# Nanobody variants against MlaB

The starting design was a 126-residue nanobody that set all three CDR loops against a mostly helical face of MlaB, a lipid asymmetry maintenance protein from Enterobacteriaceae.

MlaB sequence: MSASLRWARQGETLNLEGVLEEQTLRPLWDARAEVSRDLRYIALQGLERVDTAGLALLVHLVALASSSGQSVTISGVSPSLQTLARLYNLPSGAFPTDGL

Starting nanobody: QVQLQESGGGLVQPGSSLRLSCAASGFIFGLIVLHWVRQAPGKGPEWVSIIFWFGGYTNYATSVKGRFSISRDNPSKTLYLQMNSLRPEDSAVYYCARETRSSGYSGPLDLDDYYRGQGTQVTVSS

Predicted complex (target, then binder):
Amino acid sequence: MSASLRWARQGETLNLEGVLEEQTLRPLWDARAEVSRDLRYIALQGLERVDTAGLALLVHLVALASSSGQSVTISGVSPSLQTLARLYNLPSGAFPTDGL
Amino acid sequence: QVQLQESGGGLVQPGSSLRLSCAASGFIFGLIVLHWVRQAPGKGPEWVSIIFWFGGYTNYATSVKGRFSISRDNPSKTLYLQMNSLRPEDSAVYYCARETRSSGYSGPLDLDDYYRGQGTQVTVSS
């Protein structure tokens, strides 16, 4: 019934699973400073759904990691998420994917 | 619950300026794309402007481009519309708005797809 977001850090990689949407993301938002420390990779292959607030959170995590000098790569981006990122015409580096 | 409250409207002469404010609560303000829309009596709603999460991208309806400026202050959860060189055709109720579903911006304006406040009246009359 209820959608949920789960995540875990494995070294320099953040793995996300489940639903990344406005109604599920608050715990990750609250943890964003900790989660973005020494972050190099965000793996999204476990995500079932992402909305525009979820996309904004990913952009924010990249920005937080970048402000501490880290280069972040996002992998496992679904076609629907890529379409969403294109609709918002994000600047170079804001959503750094490995395949597009 | 999502709450948006517009203020700063008034009765002004053509060529005047006004600054509208919108106080927001009930959502993570910094993760939401925000809009200004307006509706004149007896007319359909008209999209005015959009601003992205960090304020880096903005866009405007052709009718207001060059005269209006949208901005946001994420720490204070406040959206602004600076309106310069006001014209009688700018008279309307102005609403700040966000989409009810964070699925994406696209398509014709339908106010049922947006959360908005009660609006603030702007009247430009000589």

In CDR1, Ile28 lay against MlaB Arg26 and Trp29, Leu31 sat between helices, and Val33 met MlaB Tyr88. CDR2 laid Phe52, Trp53 and Phe54 across a largely hydrophobic surface, while Arg98 and Ser102 of CDR3 made polar contacts around MlaB Glu22 and Thr52.

Every structure and binding effect here was computed, not measured. Numbering is sequential along each chain, with no antibody scheme, and target residues are marked MlaB. Each variant was built on and compared with the best design so far, called the parent.

## The helical face and MlaB Glu22

The variant with Leu31→Pro and Phe52→Tyr was predicted to engage MlaB less strongly than the parent did. Leu31 had nestled among MlaB Leu25, Trp29, Ala53, Ala56 and Leu57, and Phe52 had leaned on MlaB Tyr88. The variant could not be placed reliably. Proline may have underfilled the pocket or bent CDR1, but the tyrosine could share the blame.

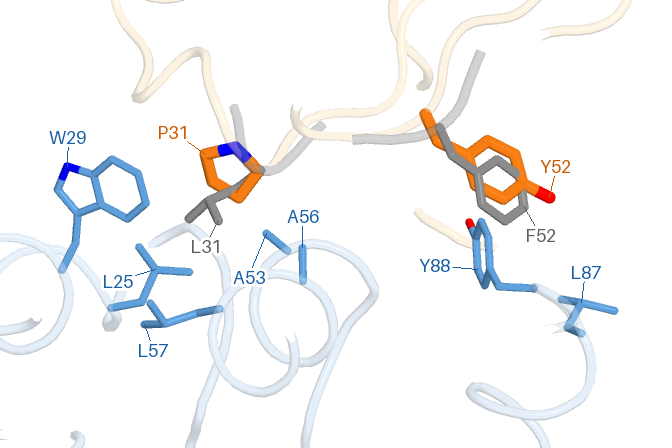
Leu31→Pro and Phe52→Tyr near MlaB Trp29, Ala56 and Tyr88, with old side chains gray, new ones orange and target residues blue. Dashes in these pictures mark polar contacts in a single prediction; some don't hold up in repeat predictions, and the text doesn't count them.

Think of Gly104→Met as a neutral mutation for predicted binding. This CDR3 glycine had only grazed MlaB Leu84, and methionine found no lasting partner, so its extra hydrophobic surface apparently went unused. The parent kept its glycine.

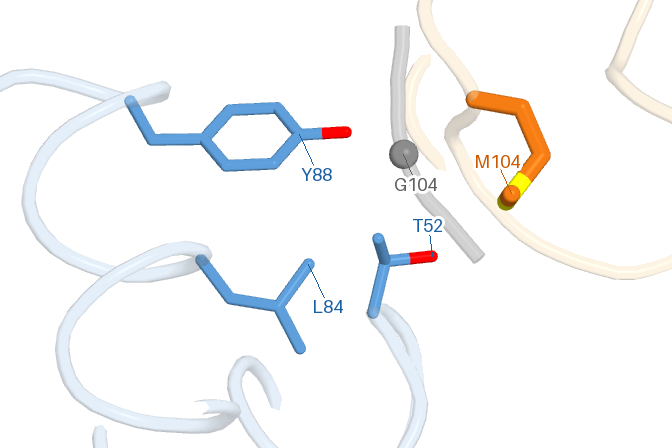
Gly104→Met with MlaB Thr52, Leu84 and Tyr88.

Modelled binding after Ile32→His and Arg98→Tyr was weaker. Ile32 had only skimmed MlaB Glu22 and Ala53, whereas Arg98 had formed a salt bridge with that glutamate. Losing the charge pair is a plausible cause, though the mutations came together and gave no trustworthy structure to inspect.

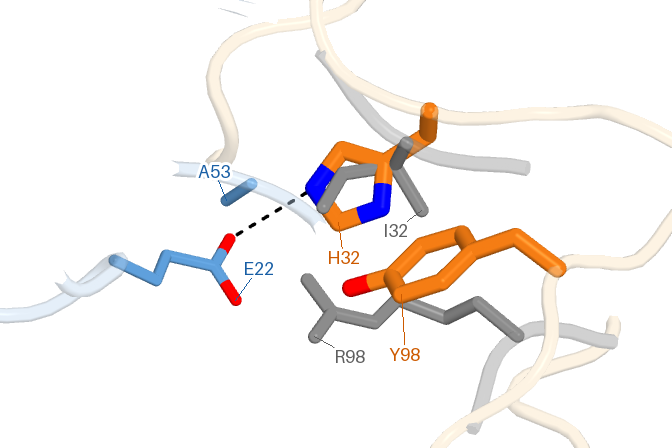
Ile32→His and Arg98→Tyr with MlaB Glu22 and Ala53.

The variant carrying Phe54→Gln and Ser102→His behaved as a severely compromised binder in the prediction. Phe54 had covered MlaB Val59 and His60. Ser102 had fitted against MlaB Asp51 and Thr52, hydrogen bonding to that threonine and to MlaB Glu22. The new placement was uncertain, so lost hydrophobic cover and crowding by histidine remained only possibilities.

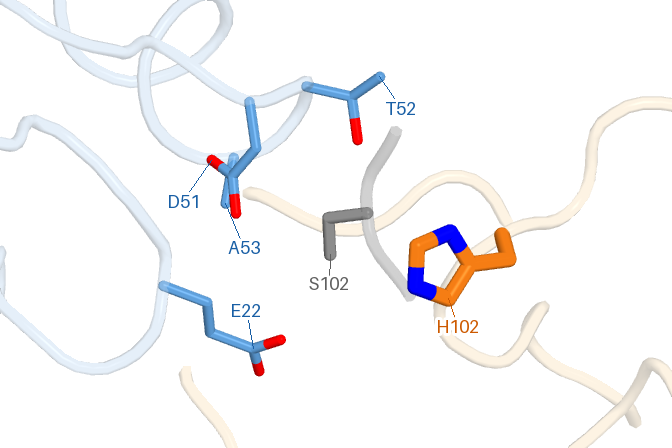
Ser102→His, laid onto the parent's pose, with MlaB Glu22, Asp51, Thr52 and Ala53.

## CDR2 and the loops on either side

With Gly30→Asp and Phe52→Leu, the nanobody was predicted to engage MlaB far more strongly, and this variant became the parent. Gly30 had lacked a consistent contact, while Asp30 rested against MlaB Trp29. Leu52 kept the contact with MlaB Tyr88 using a smaller side chain. Added packing, a less flexible CDR1 or an easier fit for CDR2 could each have helped, and neither mutation was tested alone.

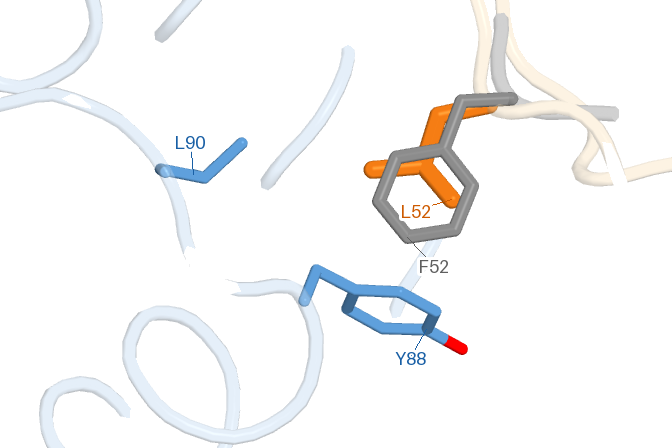
Phe52→Leu with MlaB Tyr88 and Leu90.

Think of Ile32→Tyr with Phe54→Asp as a large downgrade to computed binding. Tyr32 gained a hydrogen bond to MlaB Glu22 and packed against MlaB Glu22 and Ala53. Asp54, however, lost MlaB Val59 and scarcely reached MlaB His60. Putting a carboxylate where a ring had covered hydrophobic surface probably cost more than any gain from the tyrosine.

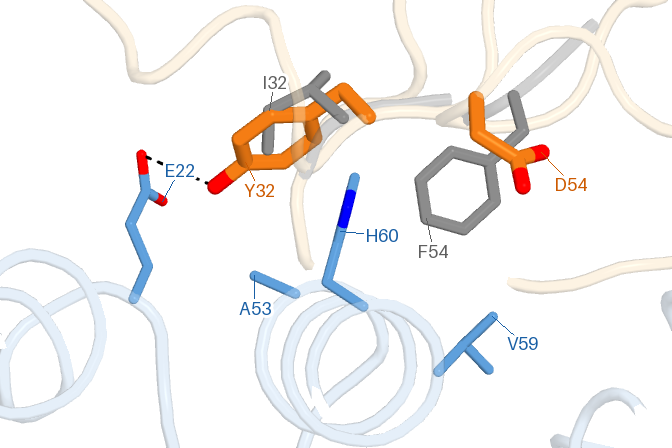
Ile32→Tyr and Phe54→Asp with MlaB Glu22, Ala53, Val59 and His60.

Predicted binding after Leu52→Asn and Ser103→Ala was stronger, and both mutations were carried forward. Asn52 only brushed MlaB Tyr88, but Ala103, unlike the serine, packed against MlaB Ser80 and made a main-chain hydrogen bond with MlaB Val50. The nanobody also shifted: Ile32 settled against MlaB Glu22, Glu99 hydrogen bonded to MlaB Tyr88, and the backbone of Arg101 paired with that of MlaB Thr52. The gain may therefore reflect a reseated CDR3 more than either side chain.

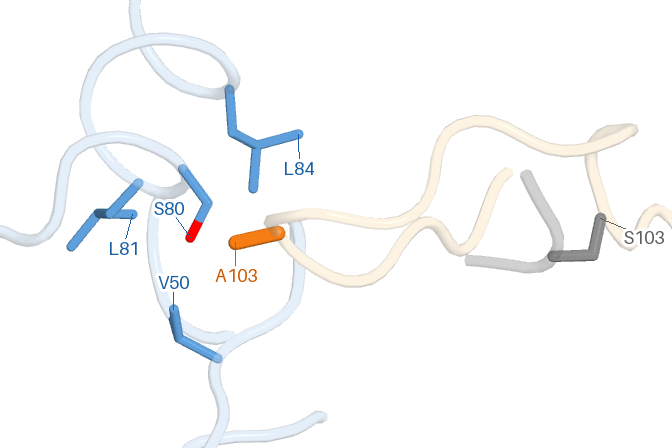
Ser103→Ala with MlaB Val50, Ser80, Leu81 and Leu84, the old binder laid onto the new pose.

The variant with Leu31→Val and Ile32→Asn behaved as a compromised binder when modelled. Valine kept MlaB Trp29, Ala53 and Ala56 but fell short of MlaB Leu25, Leu57 and His60, all of which leucine reached in this parent. Asn32 gained a hydrogen bond to MlaB Glu22, and a backbone hydrogen bond linked Asp30 to MlaB His60, while Glu99 lost its bond to MlaB Tyr88. The new polar contacts apparently could not offset these losses.

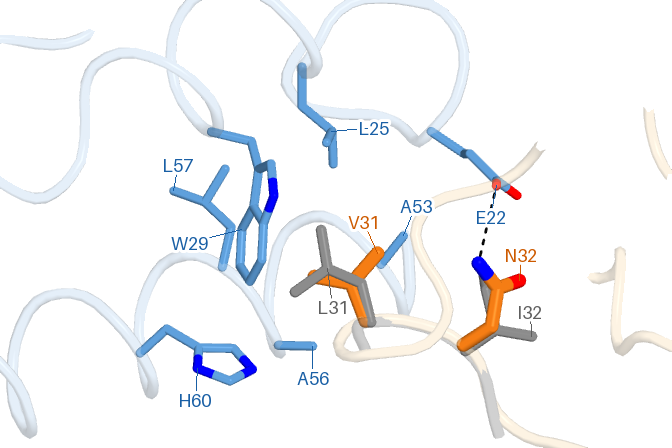
Leu31→Val and Ile32→Asn with MlaB Glu22, Leu25, Trp29, Leu57 and His60.

## CDR3 beside MlaB Asp51 and Thr52

The Arg101→Ser variant engaged MlaB less strongly than the parent in the prediction. Arginine had lain along MlaB Leu84 and Leu87, whereas serine held no stable contact. The main-chain bonds to MlaB Thr52 and Val50 disappeared, as did the Glu99 bond to MlaB Tyr88 and the Ile32 contact with MlaB Glu22, although Asp30 gained a backbone bond to MlaB His60. Serine has the same backbone atoms, which suggests that arginine's long side chain had held the loop in register.

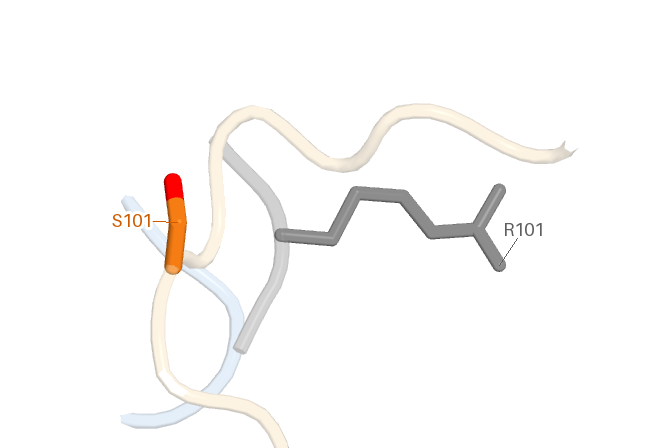
Arg101→Ser, the old binder laid onto the new pose, with no MlaB residue near enough to draw.

Think of Thr100→Ile as an upgrade to predicted binding, and one that entered the parent. Threonine had made only glancing contact with MlaB Glu22 and Thr52. Isoleucine packed against MlaB Glu22 and Asp51, while Ile32 let go of the glutamate. Acidic side chains have methylene groups to pack against, and isoleucine probably reached them while preserving threonine's β-branched shape.

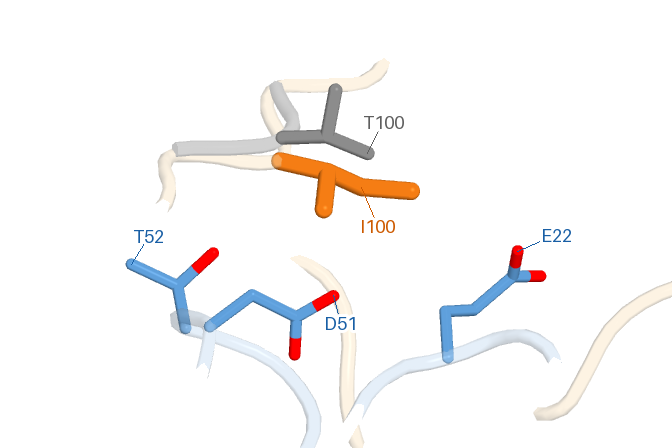
Thr100→Ile with MlaB Glu22, Asp51 and Thr52.

## CDR1 and CDR2, from MlaB Trp29 to His60

Computed binding after Phe27→Tyr and Leu31→Thr was much weaker. Position 27 stayed peripheral with either ring. Thr31, like valine, missed MlaB Leu25, Leu57 and His60, and it also brought a hydroxyl to a greasy pocket, making it the likelier culprit. CDR2 rearranged too: Phe54 left MlaB Val59 and His60 for MlaB Leu90, and Trp53 traded MlaB Thr52 for MlaB Val59.

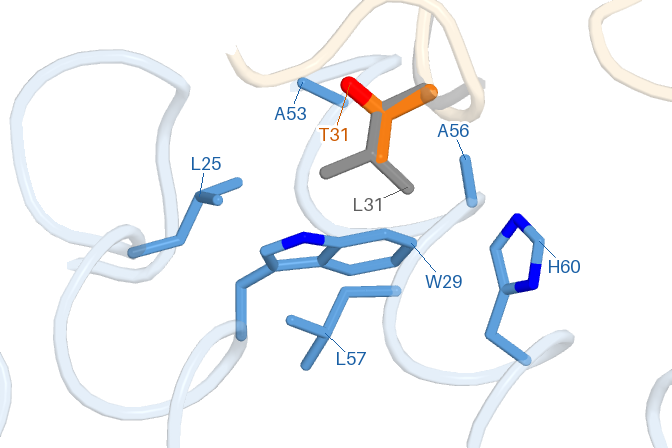
Leu31→Thr with MlaB Leu25, Trp29, Ala53, Ala56, Leu57 and His60.

The variant combining Ile28→Leu and Phe54→Ser behaved as a poorer binder in the model. Leu28 retained isoleucine's contacts with MlaB Arg26 and Trp29, but Ser54 no longer held MlaB Val59 or His60. The nanobody moved, bringing Asn52 and Tyr57 against MlaB Tyr88 and breaking the Glu99 hydrogen bond to it. The contacts pointed mainly to the missing ring at position 54.

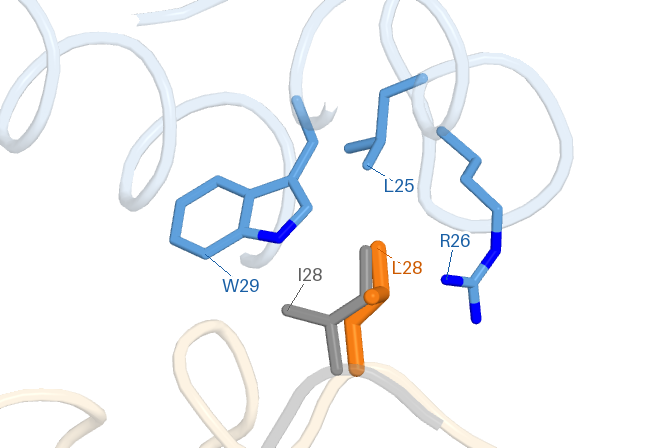
Ile28→Leu with MlaB Leu25, Arg26 and Trp29.

The Asp30→Gly and Leu31→Phe variant was predicted to engage MlaB far less strongly than the parent did, and no dependable arrangement emerged. Glycine removed a side chain that had rested on MlaB Trp29, and phenylalanine may have been too bulky for leucine's pocket. Their shares of the loss could not be separated.

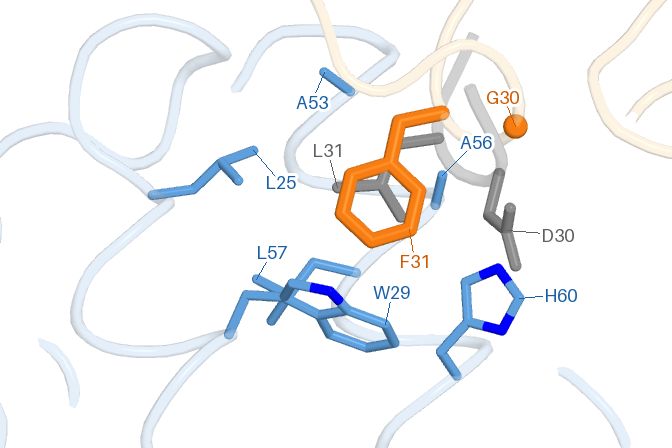
Asp30→Gly and Leu31→Phe with MlaB Leu25, Trp29, Leu57 and His60.

Think of Val33→Met with Phe54→Ile as a downgrade to expected binding. Met33 still met MlaB Tyr88, but Ile54 lay against MlaB Pro91 instead of MlaB Val59 and His60, and Trp53 lost MlaB Thr52. Hydrophobicity alone seemed insufficient at position 54, although methionine may have carried its own cost.

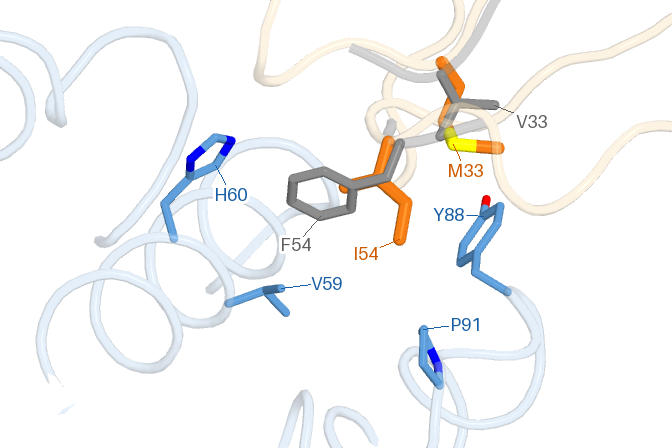
Val33→Met and Phe54→Ile with MlaB Val59, His60, Tyr88 and Pro91.

## CDR3 between MlaB Glu22 and Tyr88

Predicted binding after Ile100→Tyr was weaker. Tyrosine gave up the packing against MlaB Glu22 and Asp51 and found no steady replacement, suggesting that the site suited a compact branched residue better than a long ring. The backbone bond between Asp30 and MlaB His60 appeared here too, without rescuing the variant.

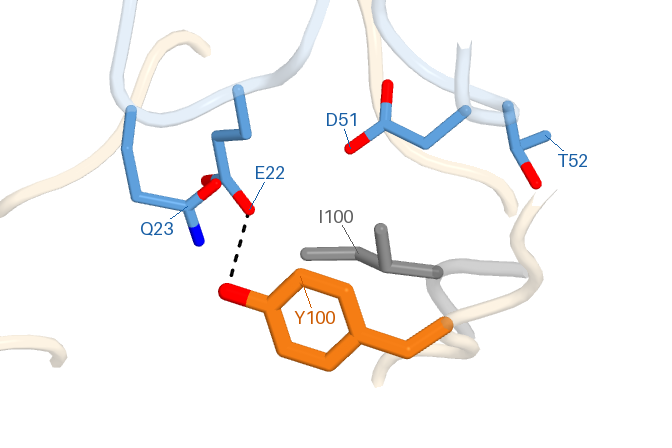
Ile100→Tyr with MlaB Glu22, Gln23, Asp51 and Thr52.

Variant Gly104→Leu behaved as a badly compromised binder in the prediction. Glycine had just brushed MlaB Ser80. Leucine pressed against MlaB Thr52, and Trp53 lost its contact there. The Glu99 bond to MlaB Tyr88 and the Ile100 packing against MlaB Glu22 went as well. Methionine had been tolerated here in the starting design, so size alone was no explanation. Leucine's branching or the since-reseated CDR3 may have made the difference.

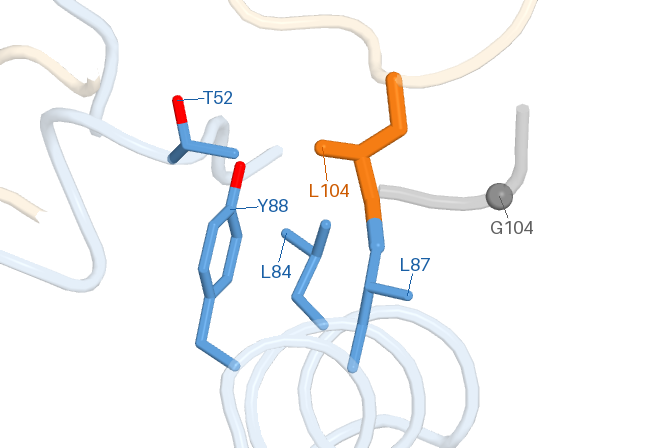
Gly104→Leu with MlaB Thr52, Leu84, Leu87 and Tyr88, the old binder laid onto the new pose.

The Glu99→Phe variant was computed to engage MlaB far less strongly than the parent did. Glutamate had both packed against and hydrogen bonded to MlaB Tyr88, and phenylalanine did neither. The nanobody shifted, Ile100 lost its packing, and Arg101 lost its main-chain pairing with MlaB Thr52, though Ser102 picked up a backbone bond there. The carboxylate had probably helped anchor the whole loop.

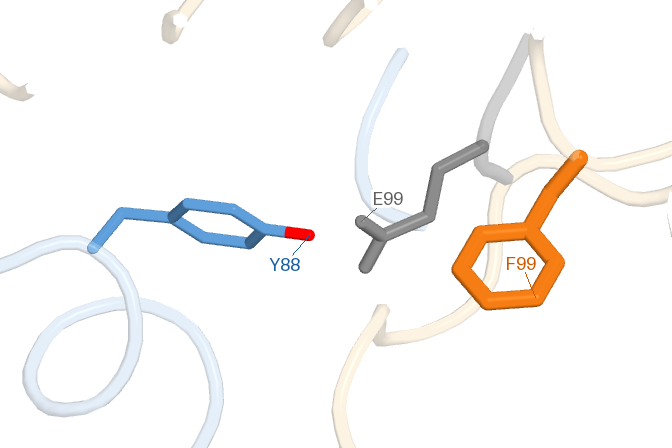
Glu99→Phe with MlaB Tyr88.

## The whole interface

The best design was the variant that introduced Ile100, which also carried Asp30, Asn52 and Ala103. It was predicted to bind far better than the start, with a confidently modelled interface in which Asn52 hydrogen bonded to the backbone of MlaB Tyr88.

Its sequence: QVQLQESGGGLVQPGSSLRLSCAASGFIFDLIVLHWVRQAPGKGPEWVSIINWFGGYTNYATSVKGRFSISRDNPSKTLYLQMNSLRPEDSAVYYCAREIRSAGYSGPLDLDDYYRGQGTQVTVSS

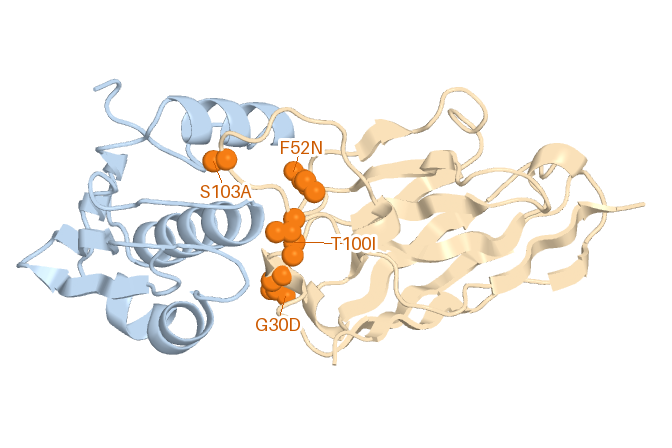
The whole final complex, with MlaB pale blue, the nanobody pale orange, and the side chains that differ from the start as orange spheres.

On MlaB's helices, the predictions favored hydrophobic side chains of particular shapes: leucine at binder position 31, reaching MlaB Leu25 and Leu57, and phenylalanine at 54, over MlaB Val59 and His60. Every variant that replaced either fared worse, though always alongside a second mutation. Ile28, Val33 and the never-varied Trp53 filled out this surface. Aspartate at 30 and a smaller, nonaromatic residue at 52 were favored, again only within pairs.

In CDR3, they favored a hydrogen bond acceptor at 99 for MlaB Tyr88, a compact hydrophobe at 100, and arginine's long chain at 101, each supported by single mutations. The preferred loop also kept Arg98 opposite MlaB Glu22, had small residues at 102 to 104, and paired its backbone with MlaB Val50 and Thr52.

The predictions argued against shortening or enlarging Leu31, removing the ring at 54, placing aromatics at 99 or 100, and putting leucine at 104. An extra hydrogen bond elsewhere did not make up for lost packing at binder positions 31 and 54.